# Side-chain swaps in a minibinder against a HIT domain-containing protein

The target is a bacterial HIT domain-containing protein.

Target sequence: MKSVCSFKFHDVLIGSGLIVPISHRENVFDLTEDEWNTTFSLLKEVKALLDENLSPDGYNIGWNSSSYAGQHIMHAHLHVIPSFKDEPYAGKGIRYWIKNPKNKRGNIK

Starting binder sequence: SSSSYSLVIIFEGEPDEKEVRKIFKKYGISATYSDEPDEDLLDLWGYGDADDVVGFYAETKEDIKFLIQNVPKIGKELKKAGYKAYVFLERN

In silico complex, binder last:
Amino acid sequence: MKSVCSFKFHDVLIGSGLIVPISHRENVFDLTEDEWNTTFSLLKEVKALLDENLSPDGYNIGWNSSSYAGQHIMHAHLHVIPSFKDEPYAGKGIRYWIKNPKNKRGNIK
Amino acid sequence: SSSSYSLVIIFEGEPDEKEVRKIFKKYGISATYSDEPDEDLLDLWGYGDADDVVGFYAETKEDIKFLIQNVPKIGKELKKAGYKAYVFLERN
Repeated sequence: MKSVCSFKFHDVLIGSGLIVPISHRENVFDLTEDEWNTTFSLLKEVKALLDENLSPDGYNIGWNSSSYAGQHIMHAHLHVIPSFKDEPYAGKGIRYWIKNPKNKRGNIK
Repeated sequence: SSSSYSLVIIFEGEPDEKEVRKIFKKYGISATYSDEPDEDLLDLWGYGDADDVVGFYAETKEDIKFLIQNVPKIGKELKKAGYKAYVFLERN
């Protein structure tokens, strides 16, 4: 089984893309070990391509699993997001919004 | 082989090649036309049974660089022209 990389048409997240298994897997926990290893191998190649062509200052890399964690397409996909130091939110990280104290459980009315 | 690769822009349906090339030329991209793109990539997006699917291949260092730097702008222009397209990394 192989994974593929697709680059998104996104006007804010330049160079962002998805690495996905070709076989249908609903989320990251359904990947086989071979699919996981292939995804990691492809991630290294994608990083090399992005480094060469965009020279990003870092990367945000991650999975969302299930709708309440932000997964809206029910086929497993690894987000690969180059980060640049001139971004207004540079340095905040992928947990920035979800660690806000307003996100405490039990604050829903 | 080594870690050589191409970027391929795959279209749903059959775009006007002249119009697409006009958009690409704004960004210095010449890309090679193909009427036989990898159908497995389209299966992933649920389009694998589409007939007459076409693609444009960025295979030179310049085409790859200009495409990856300008994917969002190119995507906006293609959407304005009424096309649905996707950009994939393809290993050689």

All structures and binding effects here are computed, and it would take experiments to confirm them.

## Round 1

Binder L7 rests on target F7, and binder I68 on target F7, L49, L50 and N53. Is L7->P/I68->R a predicted gain, loss or wash?

A large loss, so the starting design remains the parent, the design on which the next swaps are made. The variant has no reliable placement. Proline may disrupt the binder's first strand, and arginine probably suits the largely hydrophobic patch poorly.

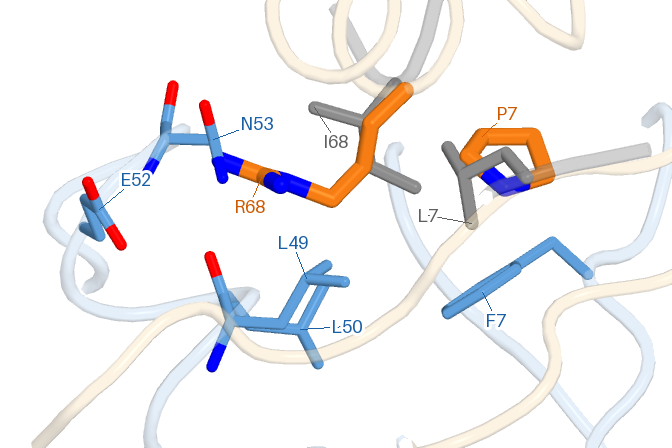
L7->P/I68->R overlaid on the parent's pose near target F7, L49 and L50, with old side chains gray, new ones orange and target residues blue. Here and below, any dashes link polar atoms that lie close in one sampled model; the text counts only contacts that most of the models share.

## Round 2

Binder Y5 grazes target L49, and binder A85 grazes target F9. What is the call on Y5->E/A85->E: keep, cut or indifferent?

Cut; predicted binding worsens greatly. No convincing complex emerges, perhaps because charged glutamates are costly to bury beside nonpolar side chains.

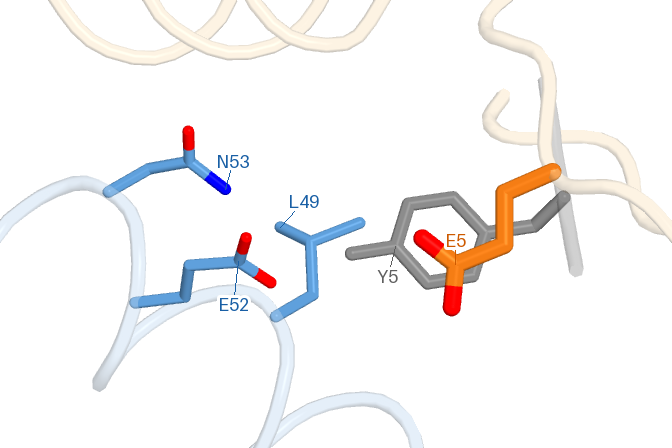
Y5->E overlaid on the parent's pose near target L49, E52 and N53.

## Round 3

Binder V71 packs against target F9, which binder A85 only brushes. Would one expect V71->F/A85->L to bind less well than the parent?

No, comparable binding is expected, and the parent stays. Both new side chains meet target F9, and binder L89 gains target L49. However, binder I68 loses target F7 and L50, and binder Q69 loses target L54, so the changes may cancel.

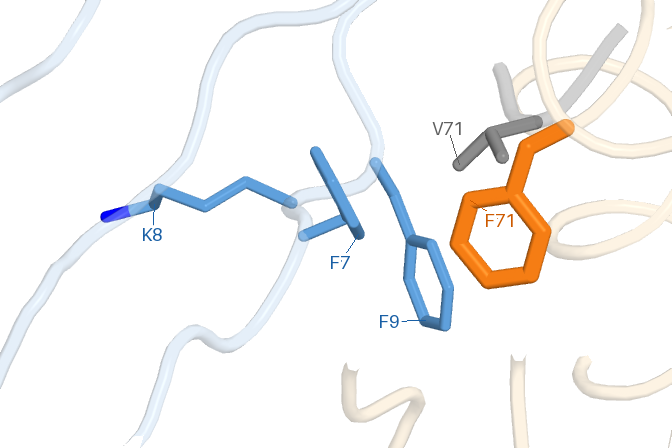
V71->F beside target F7, K8 and F9.

## Round 4

Binder L44 covers target V4 and V20, binder G75 skims target F9, and binder K76 forms a salt bridge with target D11. Is predicted binding tighter or looser after L44->K/G75->A/K76->G?

Much looser, and the swaps are dropped. The binding geometry becomes uncertain. A charge beside the valines or a helix-loosening glycine could be responsible.

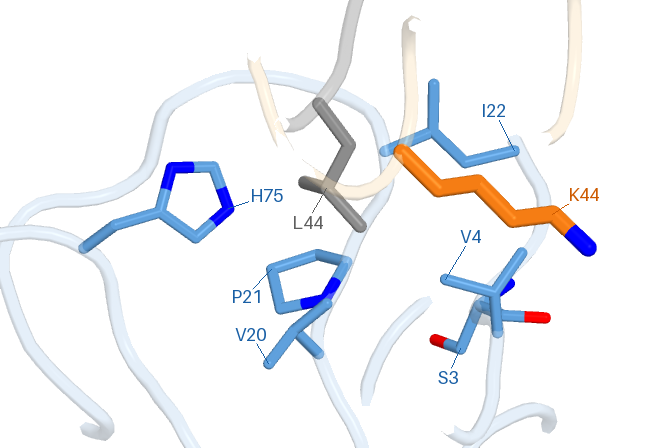
L44->K overlaid on the parent's pose near target V4, V20 and I22.

## Round 5

Binder K65 lightly touches target N53, while binder R91 forms a salt bridge with target E45. Should K65->Y/R91->L leave predicted binding intact, or change it?

Leave it about intact, so the parent stands. Binder Y65 gains packing and a backbone hydrogen bond with target N53, binder L91 lies against target L42 and E45, and binder Y5 hydrogen-bonds to target E52 and N53. These contacts may offset the lost salt bridge.

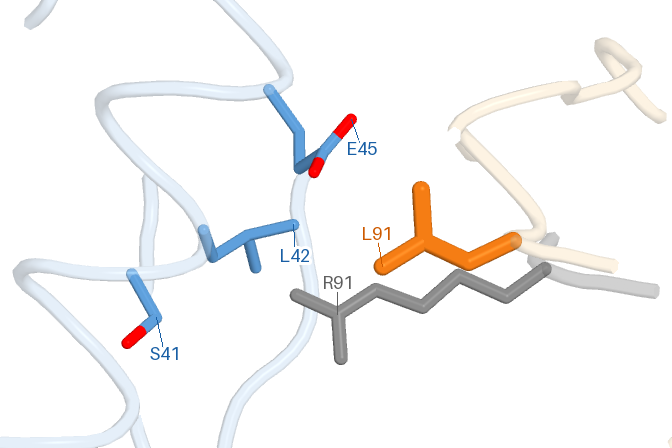
R91->L beside target S41, L42 and E45.

## Round 6

Binder L44 sits on target V4 and V20, binder K76 pairs with target D11, and binder F88 leans on target S6. Does L44->A/K76->T/F88->K send predicted binding up, down or leave it flat?

Up, and this variant becomes the parent. Binder A44 meets target I22 and makes a backbone hydrogen bond with target H75. Binder K88 and D40 reach target V4, binder L41 moves from there to target S6, and binder T76 has no lasting contact. The smaller alanine may let the binder's second helix settle differently, though no swap can be credited alone.

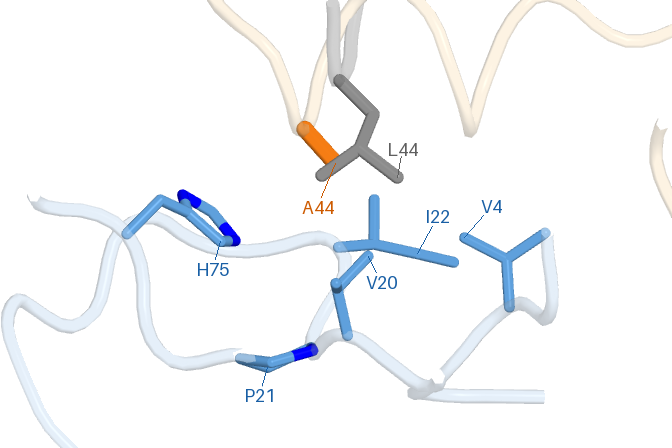
L44->A beside target V4, V20, I22 and H75.

## Round 7

Binder Y5 now rests on target L49, and binder K61 grazes target E52 and N53. Gain, loss or wash: what is predicted for Y5->M/K61->H?

A large loss, and neither swap is kept. The model cannot place the binder with confidence. The tyrosine ring may support this edge of the interface, but its removal cannot be separated from the histidine's arrival.

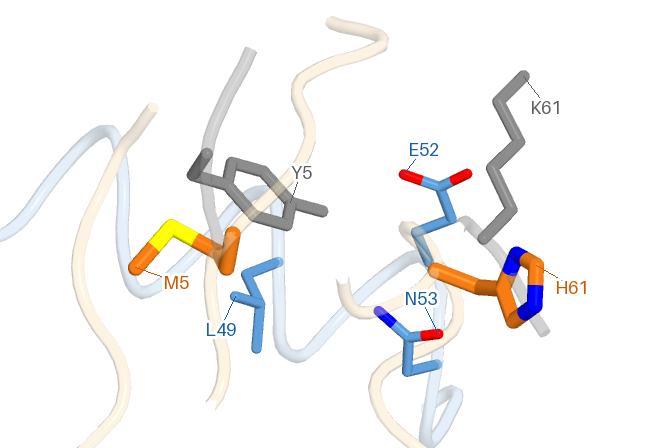
Y5->M/K61->H overlaid on the parent's pose near target L49, E52 and N53.

## Round 8

Binder G75 just reaches target F9, and binder K88 lies against target V4. Keep, cut or indifferent for G75->L/K88->F?

Keep; predicted binding improves, giving a new parent. The binder shifts on the target, with its L75 against target D11 and its restored F88 against target K8. Binder L7 trades target F7 for F9, binder I68 also gains target F9, and binder W45 gains target K8. Binder D40 and L41 lose their packing on target V4 and S6, respectively. Leucine may steady the helix better than glycine, while phenylalanine may suit the hydrocarbon stem of the target lysine.

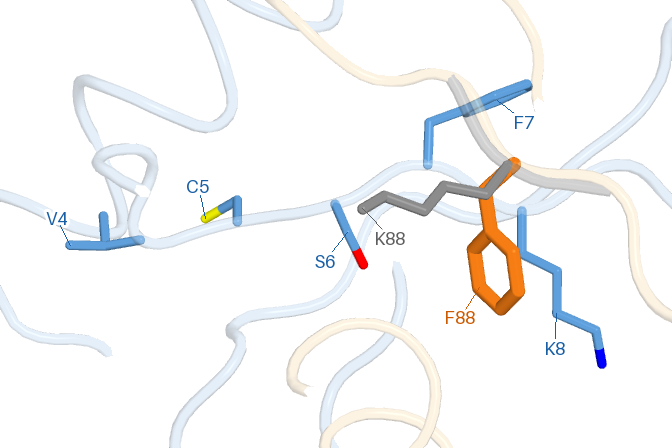
K88->F beside target V4, S6 and K8.

## Round 9

Binder L41 brushes target S6, and binder Y86 lies along target K8. Is the L41->I/Y86->D variant predicted to bind the target less well than the parent?

No, it is predicted to bind better, and both swaps carry forward. The new residues keep much the same contacts, but binder W45 gains target S6 and F7, and binder D40 gains target S3. The benefit may therefore be indirect. Aspartate could also complement the charge of target K8, although no salt bridge appears.

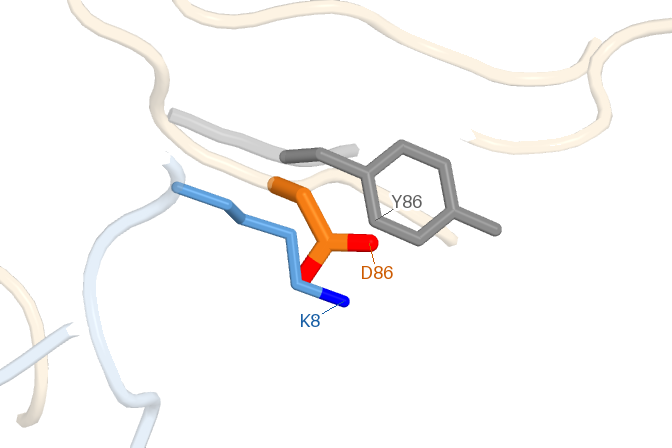
Y86->D beside target K8.

## Round 10

Binder Y5 and R91 both touch target E45, the arginine through a salt bridge, and binder A44 touches target I22. Tighter or looser in the model after Y5->N/A44->S/R91->Y?

Looser, so the parent stays. Binder Y91 hydrogen-bonds to target S3 and reaches target L42, binder S44 keeps target I22, and binder N5 scarcely meets target E45. Losing the arginine's salt bridge, along with binder W45's packing on target S6 and F7, may outweigh the gains.

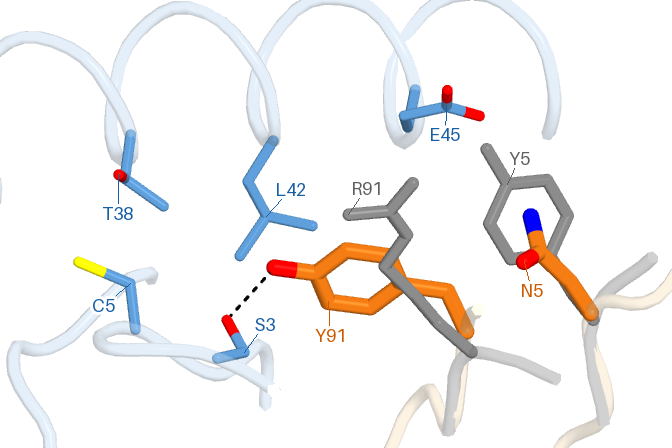
Y5->N/R91->Y beside target S3, L42 and E45.

## Round 11

Binder I68 nestles among target F9, L49, N53 and L54. Binder Q69 hydrogen-bonds to the backbone of target N53, and binder F88 covers target K8. Should I68->D/Q69->I/F88->E preserve predicted binding or change it?

Change it, much for the worse, and the swaps are discarded. No dependable pose results. Aspartate in a mostly hydrophobic pocket is a likely cause, echoing the arginine in round 1, though neither is tested alone.

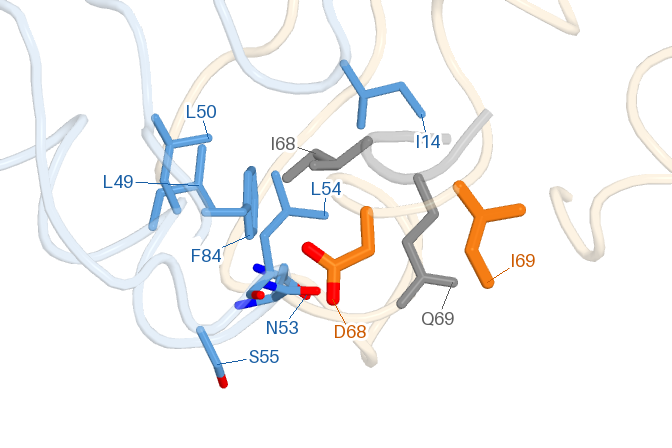
I68->D/Q69->I overlaid on the parent's pose near target L49, N53 and L54.

## Round 12

Binder W45 spans target S6, F7, K8, L18 and V20, hydrogen-bonding to the serine. Binder Q69 bonds to the backbone of target N53, and binder V71 touches target F9. Up, down or flat: where does predicted binding go with W45->F/Q69->K/V71->T?

Down, leaving the parent in place. Binder F45 retains only target K8 and V20, binder K69 meets target L54, and binder T71 merely skims target F9 and H10. Phenylalanine lacks tryptophan's reach and hydrogen-bond donor, which may matter, as may threonine's polarity.

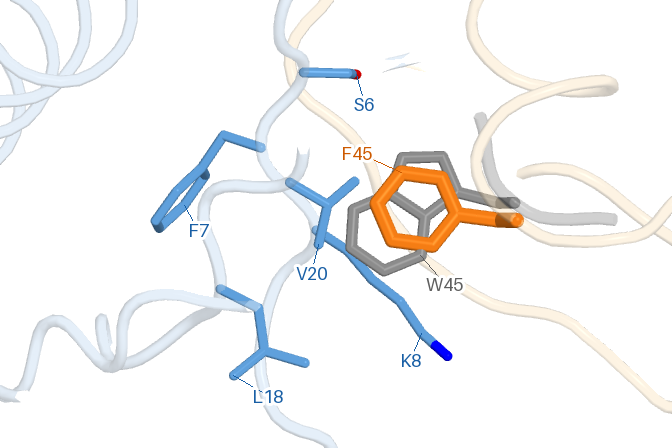
W45->F beside target S6, F7, K8, L18 and V20.

## Round 13

Binder F88 rests on target K8, part of the broad patch under binder W45. Does W45->F/F88->Q compute as a gain, a loss or a wash?

A loss, and neither swap is retained. Binder F45 has no stable contact, while binder Q88 still touches target K8. A new salt bridge from binder D86 to that lysine apparently cannot make up for the lost aromatic packing.

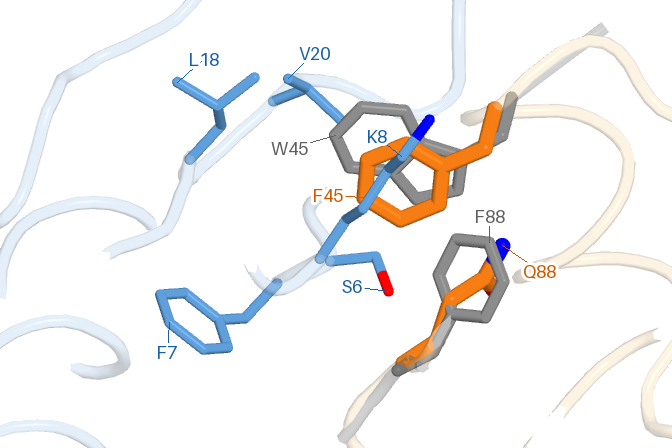
W45->F/F88->Q beside target S6, K8 and V20.

## Round 14

Binder D40 touches target K2, S3 and I22 and hydrogen-bonds to the serine's backbone. Binder L89 packs against target F7 and pairs with its backbone. Is D40->G/L89->F one to keep, one to cut or a matter of indifference?

One to cut; predicted binding is far worse, with no trustworthy placement. Glycine removes the aspartate side chain and may loosen its helix, while phenylalanine may crowd the paired strands.

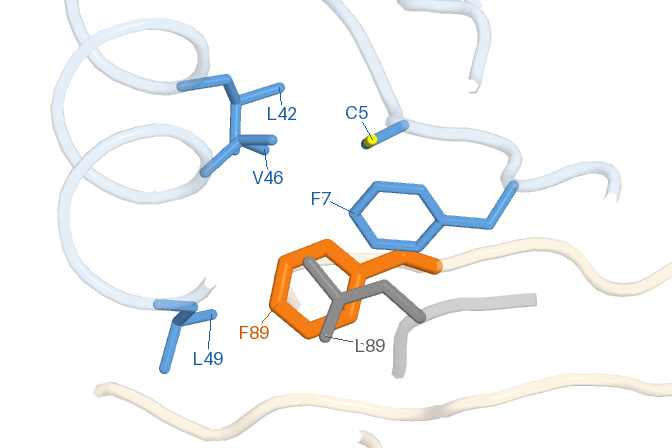
L89->F beside target F7, L42, V46 and L49.

## Round 15

Binder A58 and D63 make no consistent target contact, while binder Q69 bonds to the backbone of target N53. Is A58->L/D63->S/Q69->K expected to bind less well than the parent?

No, similar binding is expected, and the parent is unchanged. Binder L58 and S63 stay off the interface, and binder K69 exchanges the hydrogen bond for packing on target L54. This tolerance suggests that the loss in round 12 comes mainly from its other swaps.

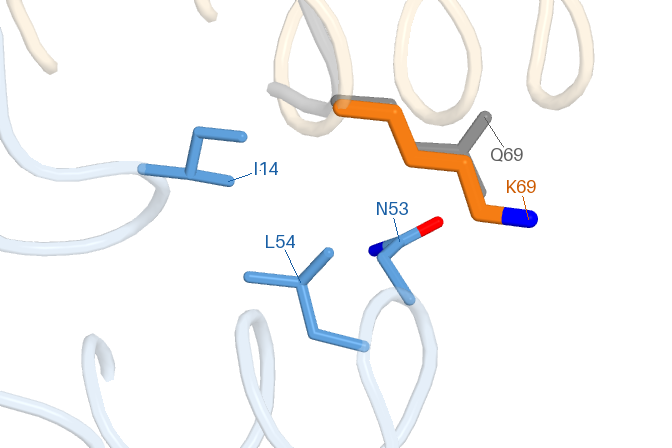
Q69->K beside target I14, N53 and L54.

## Round 16

Binder E39 has no regular target partner, binder D43 grazes target I22, and binder R91 pairs with target E45. Should modelled binding be tighter or looser after E39->R/D43->A/R91->V?

Far looser, so the swaps are dropped. No well-defined complex is available to explain why. The salt bridge is replaceable in round 5, so the reduced negative charge on the binder's second helix may also contribute.

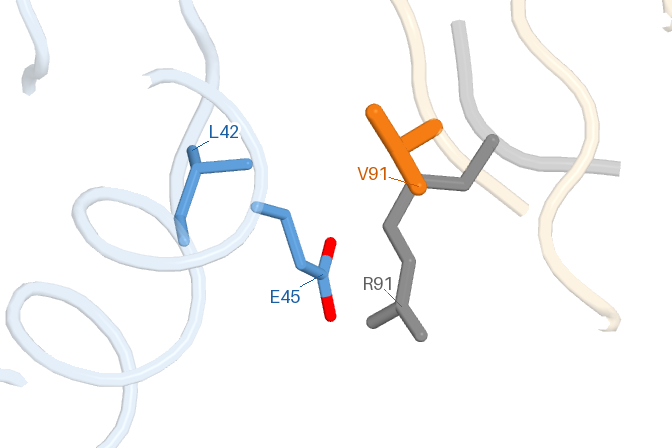
R91->V overlaid on the parent's pose near target L42 and E45.

## Round 17

Binder A44 touches target I22, binder W45 covers the patch around target S6 and V20, and binder R91 bridges to target E45. Would A44->T/W45->Q/R91->Y leave predicted binding intact or alter it?

Alter it, greatly for the worse; the parent stays. Binder T44 keeps target I22, but binder Q45 holds no steady contact, and binder Y91 touches target E45 without pairing charges. Losing the tryptophan's packing and the arginine's salt bridge together probably accounts for the drop.

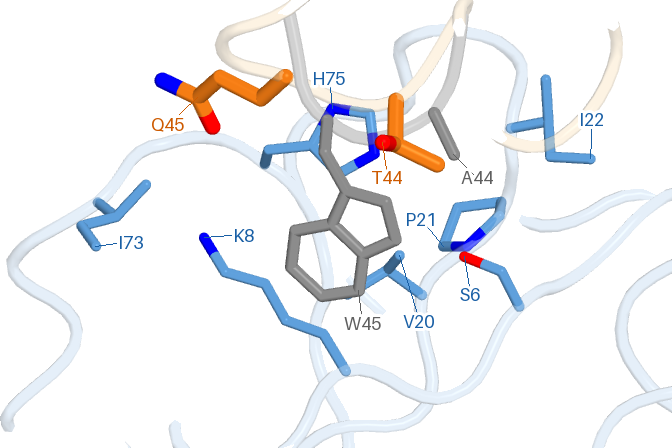
A44->T/W45->Q beside target S6, K8, V20 and I22.

## Round 18

Binder D86 touches target K8, as does binder W45 within its wider patch, and binder R91 pairs with target E45. Is predicted binding up, down or flat with W45->E/D86->A/R91->K?

Down, and the swaps are not kept. The binder's new E45 forms a salt bridge with target K8, which binder A86 hardly reaches, and binder K91 preserves the bridge to target E45. Binder D40, A44 and Q69 also lose contacts. Charge pairing seems a poor substitute for the tryptophan's broad surface.

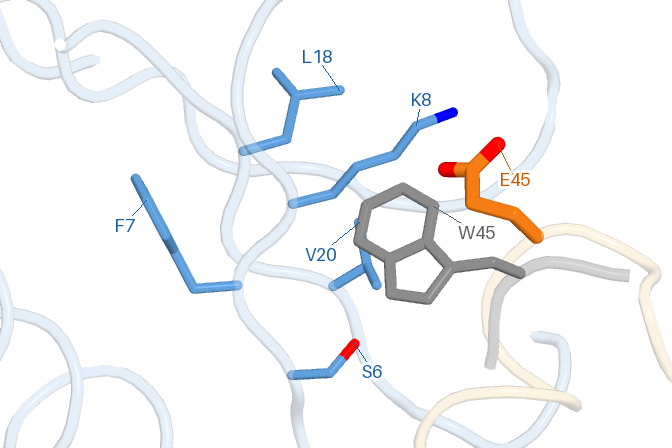
W45->E beside target S6, F7, K8, L18 and V20.

## What this target wants from a binder

The best design comes from round 9 and is predicted to bind far better than the start. It carries L41->I/L44->A/G75->L/K76->T/Y86->D, with position 88 back at phenylalanine.

Final binder sequence: SSSSYSLVIIFEGEPDEKEVRKIFKKYGISATYSDEPDEDILDAWGYGDADDVVGFYAETKEDIKFLIQNVPKILTELKKAGYKADVFLERN

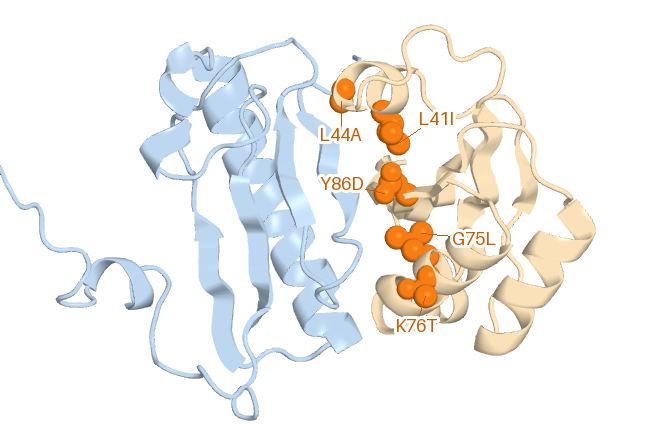
The final complex, with the target pale blue, the binder pale orange and side chains that differ from the start as orange spheres.

The predictions favor a binder strand paired with the target's strand: binder V87 with target F9, and binder L89 with target F7, a shift in register from the start. Around it they favor hydrophobic binder L7, I68 and V71 against target F9, and tryptophan at binder position 45 across target S6, F7, K8, L18 and V20. Binder F88 and D86 flank target K8.

At the edges, the favored binder has a small A44 against target I22, L75 against target D11, D40 bonded to target S3, and R91 paired with target E45. Since the swaps come in groups, these individual preferences are inferences.

The predictions argue against replacing binder W45, putting charge at binder position 68, or introducing proline into the first strand. Variants that replace binder Y5 or add glycine to a helix also fare poorly. A new salt bridge to target K8 does not appear to repay the loss of broad packing.